# Substitutions in an antibody Fv modelled against a CsbD family protein

The starting design was an antibody Fv that sat across the helices of a CsbD family protein from Chloroflexota and an adjoining loop.

Target: MADHSLRDRIQGDWKQLSGSVHHEWSKLTRDDVGQIKGNVEILAGKIQERYSVTEAEASKQIEQWISTFQAYKAKQTNSDPSSES

Starting design: VH: DVQLQESGPSLVKPSQTLSLTCSVTGDSVTNNGWSWIRKFPGNRLEYMGYVAFIGEIVYNPSLKSRISITRDTSKNQYYLDLNSVTTEDTATYYCANDFHDYWGQGTLVTVSA VL: DIVLTQSPATLSVTPGNSVSLSCRASQSDDDNLHWYQQKSHESPRLLIKAADERVSGIPSRFSGSGSGTDFTLSINSVETEDFGMYFCQQLYDGTYTFGGGTKLEIK

Numbering is sequential along each chain. Binder residues carry VH or VL, and unlabelled residues are the target's. Every structure and binding effect here came from computational prediction, without measurement.

VH Tyr50 lay against His23, VH Phe53 and VH Ile54 against Trp25 and its neighbours, and VH Phe99 against Phe69 and Tyr72. VL Asp29 and VL Asp52 formed salt bridges with Arg30 and Lys15, respectively. Each variant was compared with its parent, the best design so far.

## VH Phe53Tyr + VL Asp29His

The VH Phe53Tyr + VL Asp29His form was predicted to grip the target less tightly. VH Tyr53 hydrogen-bonded to the Trp65 backbone but lost phenylalanine's packing on Trp25 and Gln61 and its backbone bond to Glu24. VL His29 still touched Arg30, without the salt bridge. Either loss could have mattered, and the starting design remained the parent.

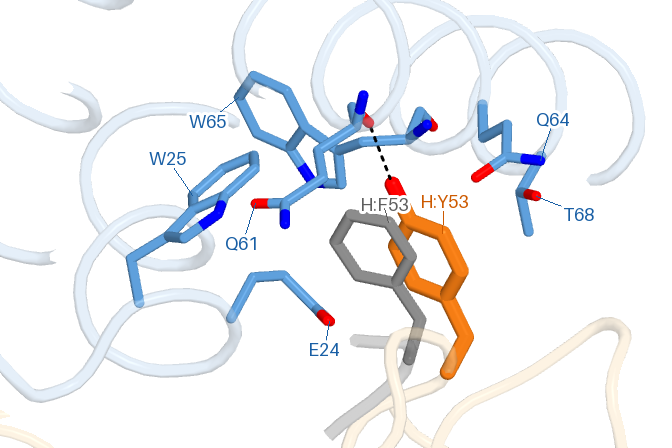
VH Phe53Tyr near Glu24, Trp25, Gln61 and Trp65, with the old side chain gray, the new one orange and target residues blue. Only one of the repeated predictions is pictured each time, with dashes for its possible hydrogen bonds; the description keeps to bonds found in a majority of the models.

## VH Asn31Arg + VL Asn32Tyr

VH Asn31Arg + VL Asn32Tyr outperformed the parent in prediction and replaced it. VH Arg31 kept the backbone hydrogen bond to Thr68. Where asparagine had touched only Gly19, VL Tyr32 also packed against and hydrogen-bonded to Ser18. A ring can lie well over such small helical residues, though neither substitution was tested alone.

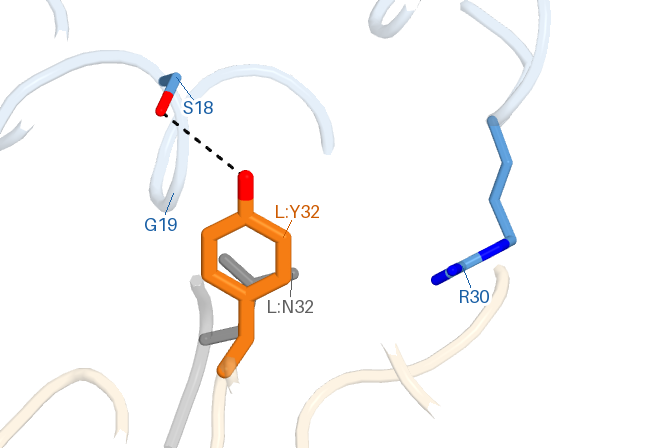
VL Asn32Tyr near Ser18, Gly19 and Arg30.

## VH Ala52Ser + VL Glu53Ile + VL Leu91Ile

If tested, VH Ala52Ser + VL Glu53Ile + VL Leu91Ile would be expected to come out ahead, and this became the parent. VH Ser52 stayed against Glu24 and added a hydrogen bond to its backbone. VL Ile53 packed on Lys15 and Gln16, which glutamate had only grazed, while VL Ile91 gave up leucine's contact with His23. The gains presumably outweighed that loss.

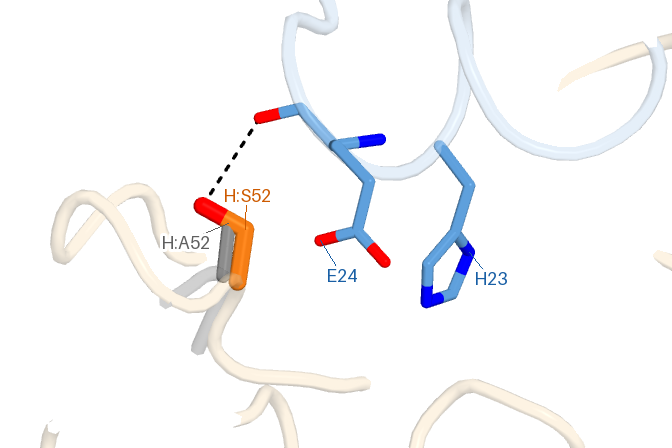
VH Ala52Ser beside His23 and Glu24.

## VL Tyr32Asn + VL Ile53Thr

Next came VL Tyr32Asn + VL Ile53Thr, modelled as about as tight a binder as the parent, which stayed. The smaller residues surrendered most of the packing on Ser18, Gly19, Lys15 and Gln16, while VH Glu56 gained some on Ser26. Those VL contacts apparently contributed little, hinting that the earlier gains had come from elsewhere.

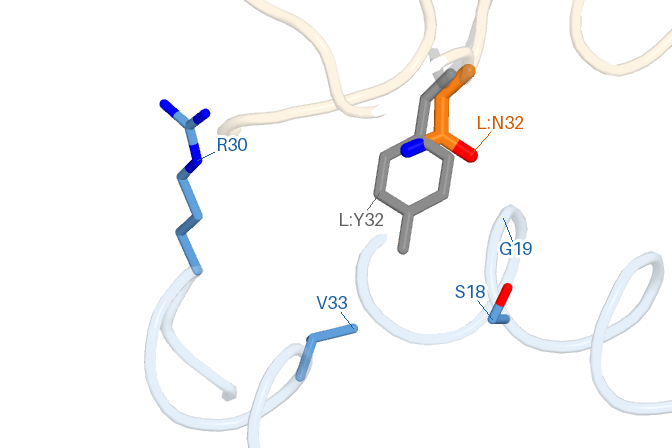
VL Tyr32Asn with Ser18, Gly19, Arg30 and Val33.

## VL Ser56Gly + VL Ile91Leu

For VL Ser56Gly + VL Ile91Leu, the computed outcome was essentially flat, and the parent was kept. Serine had rested on Gln76, which glycine only brushed. VL Ile91 had hardly reached Gly19, and leucine made no lasting contact. Both positions seemed peripheral.

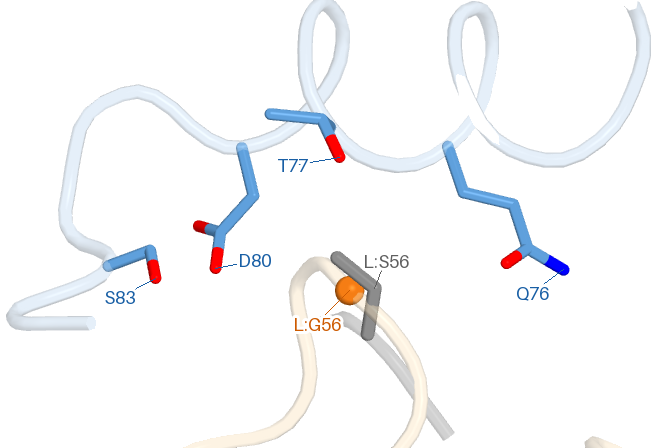
VL Ser56Gly near Gln76 and Thr77.

## VH Ile54Val + VL Ile91Leu

Introducing VH Ile54Val + VL Ile91Leu was predicted to weaken binding, so the parent stood. Valine, a carbon shorter, kept Trp25 and Gln61 but no longer reached Tyr51. VL Leu91 skimmed Gly19 as isoleucine had, and had just appeared harmless, so the shortened VH side chain was the likelier cause.

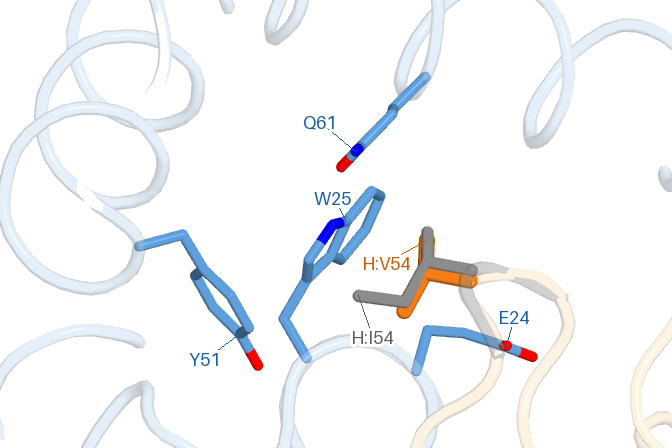
VH Ile54Val among Trp25, Tyr51 and Gln61.

## VH Tyr50Trp + VH Asn97His + VL Asp93Gln

The VH Tyr50Trp + VH Asn97His + VL Asp93Gln form held the target far less tightly in the model and was dropped. Tryptophan preserved tyrosine's packing and hydrogen bond at His23. VH His97 packed on Tyr72, and VL Gln93 on Thr29 and Arg30, where their predecessors had made only glancing contact. The contacts did not explain the decline.

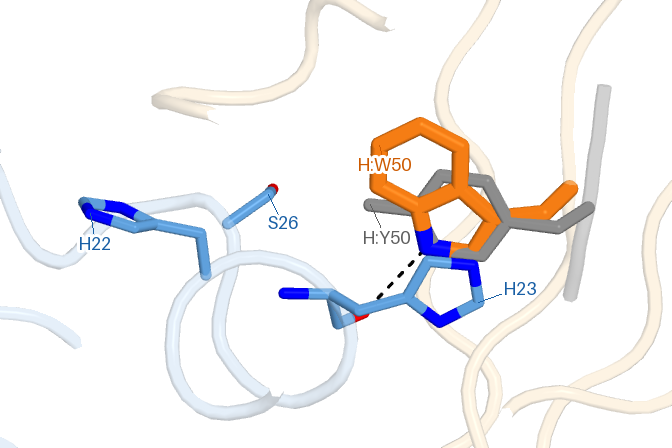
VH Tyr50Trp near His22, His23 and Ser26.

## VH Gly26Ala + VH Ser52Val + VH Asn97His

VH Gly26Ala + VH Ser52Val + VH Asn97His fell far short of the parent in prediction and was discarded. Lacking a hydroxyl, VH Val52 packed on His23 and Glu24 but lost the bond to the Glu24 backbone, and nearby VH Ile54 left Trp25. VH Ala26 and VH His97 lost faint contacts with Lys75 and Tyr72, respectively. VH Asn97His had now featured in both large declines, so valine could not be singled out.

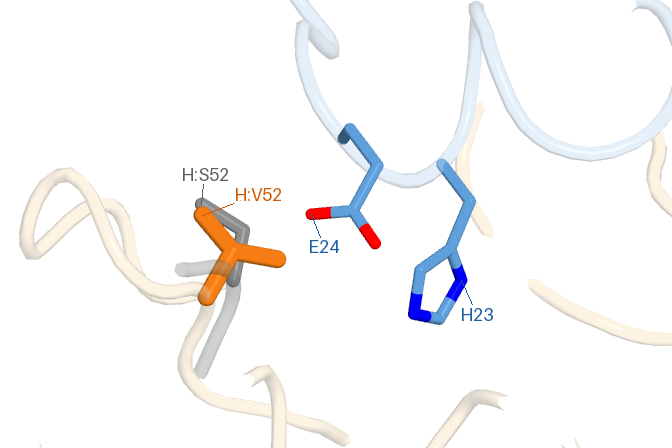
VH Ser52Val beside His23 and Glu24.

## VH Tyr50Gly + VH Ile54Val

VH Tyr50Gly + VH Ile54Val would be expected to come out behind the parent, which was retained. Glycine removed tyrosine's packing and hydrogen bond at His23, and VH Val54 touched only Trp25, losing Tyr51 and Gln61. New His23 contacts from VH Val58 and VL Gly94 apparently could not compensate.

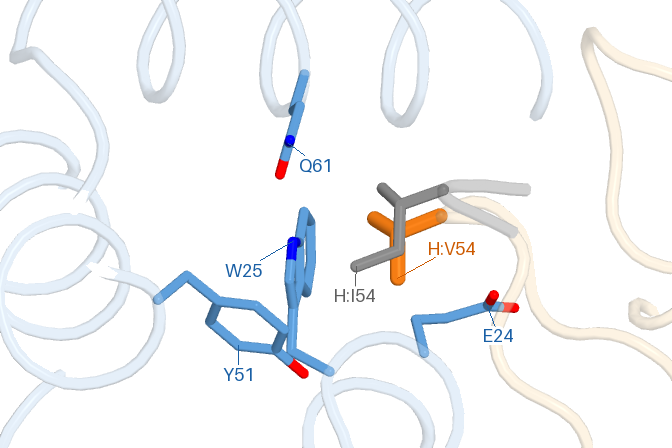
VH Ile54Val with Glu24, Trp25, Tyr51 and Gln61.

## VH Tyr50Thr + VL Asp52Trp

With VH Tyr50Thr + VL Asp52Trp, the model gave a much looser binder, and the parent stayed. Threonine still touched His23 but hydrogen-bonded to its side chain instead of its backbone, and VH Ser52 lost its bond to Glu24. Uncharged VL Trp52 forfeited the Lys15 salt bridge. Both sites may have contributed.

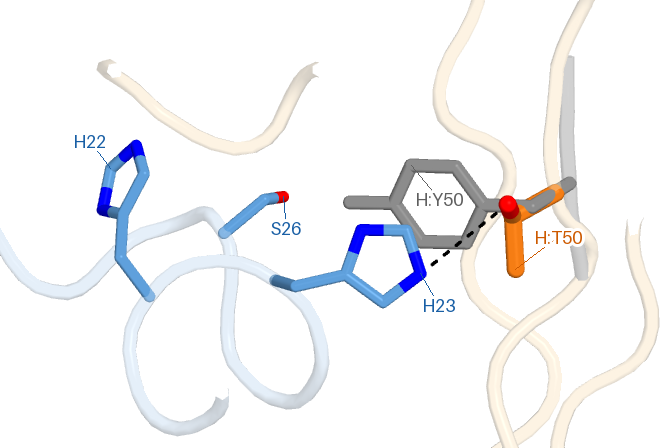
VH Tyr50Thr near His22, His23 and Ser26.

## VH Phe53Tyr + VH Asn97Tyr

The computed outcome of VH Phe53Tyr + VH Asn97Tyr was strongly negative, leaving the parent in place. VH Tyr53 again traded packing on Trp25 and Gln61 for hydrogen bonding to target backbone, suggesting that the site suited a nonpolar ring. VH Tyr97 made no stable contact, and VH Val2 and VH Asp27 left Tyr72. Perhaps extra bulk at VH 97 disturbed the surrounding loops.

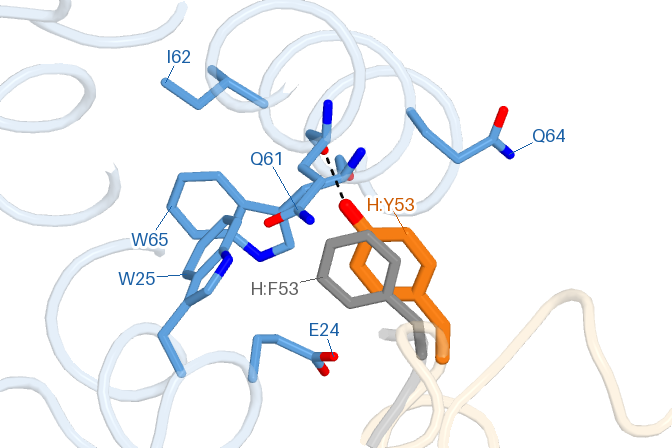
VH Phe53Tyr among Trp25, Gln61, Gln64 and Trp65.

## VL Ala50Glu + VL Ser56His

Introducing VL Ala50Glu + VL Ser56His was expected to weaken binding, and neither was kept. Glutamate packed on Gly19, whereas alanine had grazed Lys15, and histidine maintained serine's contact with Gln76. The cost may have lain farther away, where VH Val2 and VH Asp27 again lost Tyr72.

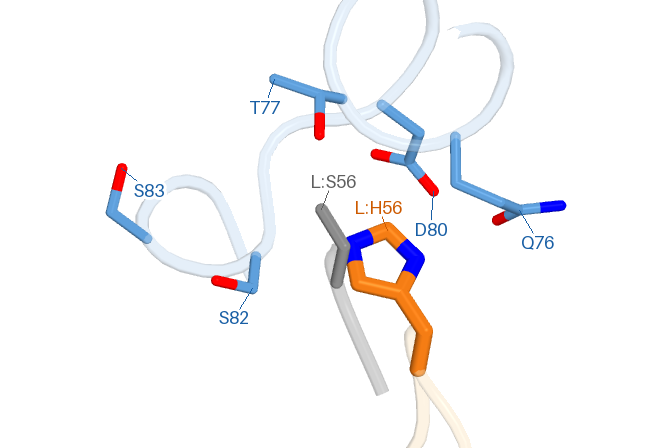
VL Ser56His near Gln76, Thr77 and Asp80.

## VH Tyr50Arg + VL Asp52Gly

The VH Tyr50Arg + VL Asp52Gly form had a weaker predicted grip and was set aside. Arginine kept tyrosine's contacts and added hydrogen bonds to the His22 backbone and His23 side chain, while glycine abolished the Lys15 salt bridge. The extra bonds apparently did not make up for the missing charge pair, aromatic ring, or both.

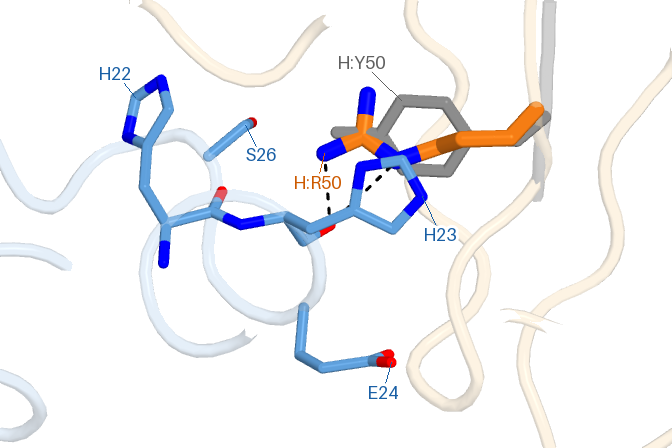
VH Tyr50Arg near His22, His23 and Glu24.

## VH Arg31Ser + VL Tyr32Phe + VL Thr95Leu

VH Arg31Ser + VL Tyr32Phe + VL Thr95Leu roughly matched the parent in prediction, without replacing it. VH Ser31 kept the Thr68 bond, which used the backbone and needed no particular side chain. VL Phe32 retained Gly19 but lost Ser18, and neither residue at VL 95 engaged the target. VL Ile91 and VL Gly94 gained His23 contacts, possibly offsetting a small loss.

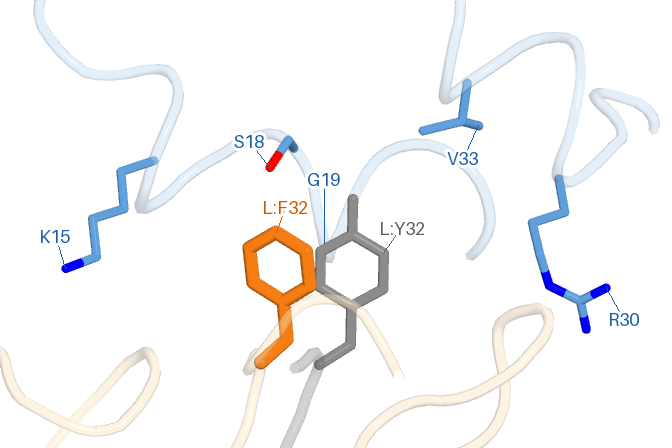
VL Tyr32Phe near Lys15, Ser18 and Gly19.

## VH Ser52Gln + VH Ile54Met + VH Phe99Trp

If tested, VH Ser52Gln + VH Ile54Met + VH Phe99Trp would be expected to trail far behind the parent, which remained. VH Trp99 exchanged Thr68 for Ser20 and Trp65. VH Gln52 bonded to the backbone of His23 instead of Glu24, VH Met54 lost Trp25 and Tyr51, and VH Glu56 lost its hydrogen bonds to Ser26 and Tyr51. The longer side chains may have unseated CDR-H2.

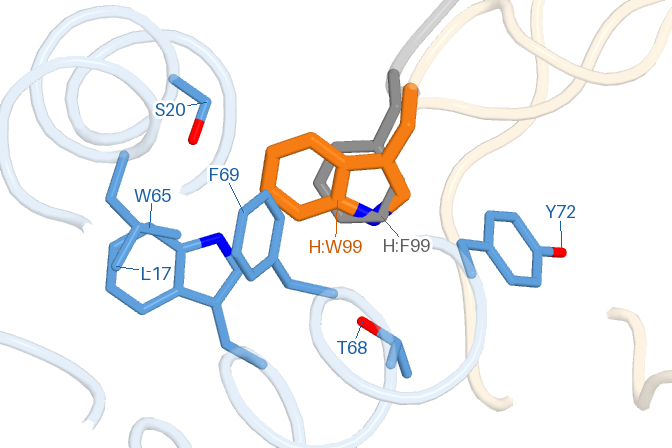
VH Phe99Trp among Ser20, Trp65, Phe69 and Tyr72.

## The final design and what the target favored

The best design carried VH Asn31Arg + VH Ala52Ser + VL Asn32Tyr + VL Glu53Ile + VL Leu91Ile. It was predicted to bind far better than the start, with moderate confidence in the modelled interface.

Final design: VH: DVQLQESGPSLVKPSQTLSLTCSVTGDSVTRNGWSWIRKFPGNRLEYMGYVSFIGEIVYNPSLKSRISITRDTSKNQYYLDLNSVTTEDTATYYCANDFHDYWGQGTLVTVSA VL: DIVLTQSPATLSVTPGNSVSLSCRASQSDDDYLHWYQQKSHESPRLLIKAADIRVSGIPSRFSGSGSGTDFTLSINSVETEDFGMYFCQQIYDGTYTFGGGTKLEIK

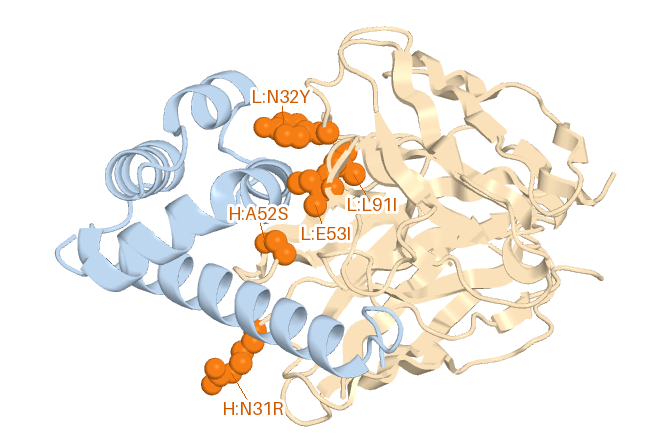
The final complex, with the target pale blue, the binder pale orange and side chains differing from the start as orange spheres.

Substitutions always came in groups, so preferences at single positions remained inferences. The predictions favored a close-fitting CDR-H2: aromatic VH Tyr50 on His23, small polar VH Ser52 at the Glu24 backbone, nonpolar VH Phe53 and VH Ile54 around Trp25, and VH Glu56 bonding to Ser26 and Tyr51. They also favored keeping VH Phe99 against Phe69 and Tyr72, and acidic VL Asp52 opposite Lys15.

VH 31 and VL 32, 53, 91 and 95 appeared tolerant. The changes to avoid, by these predictions, were a hydroxyl at VH 53, shortening VH 54, enlarging VH Ser52 or VH Asn97, and replacing VH Tyr50 or VL Asp52.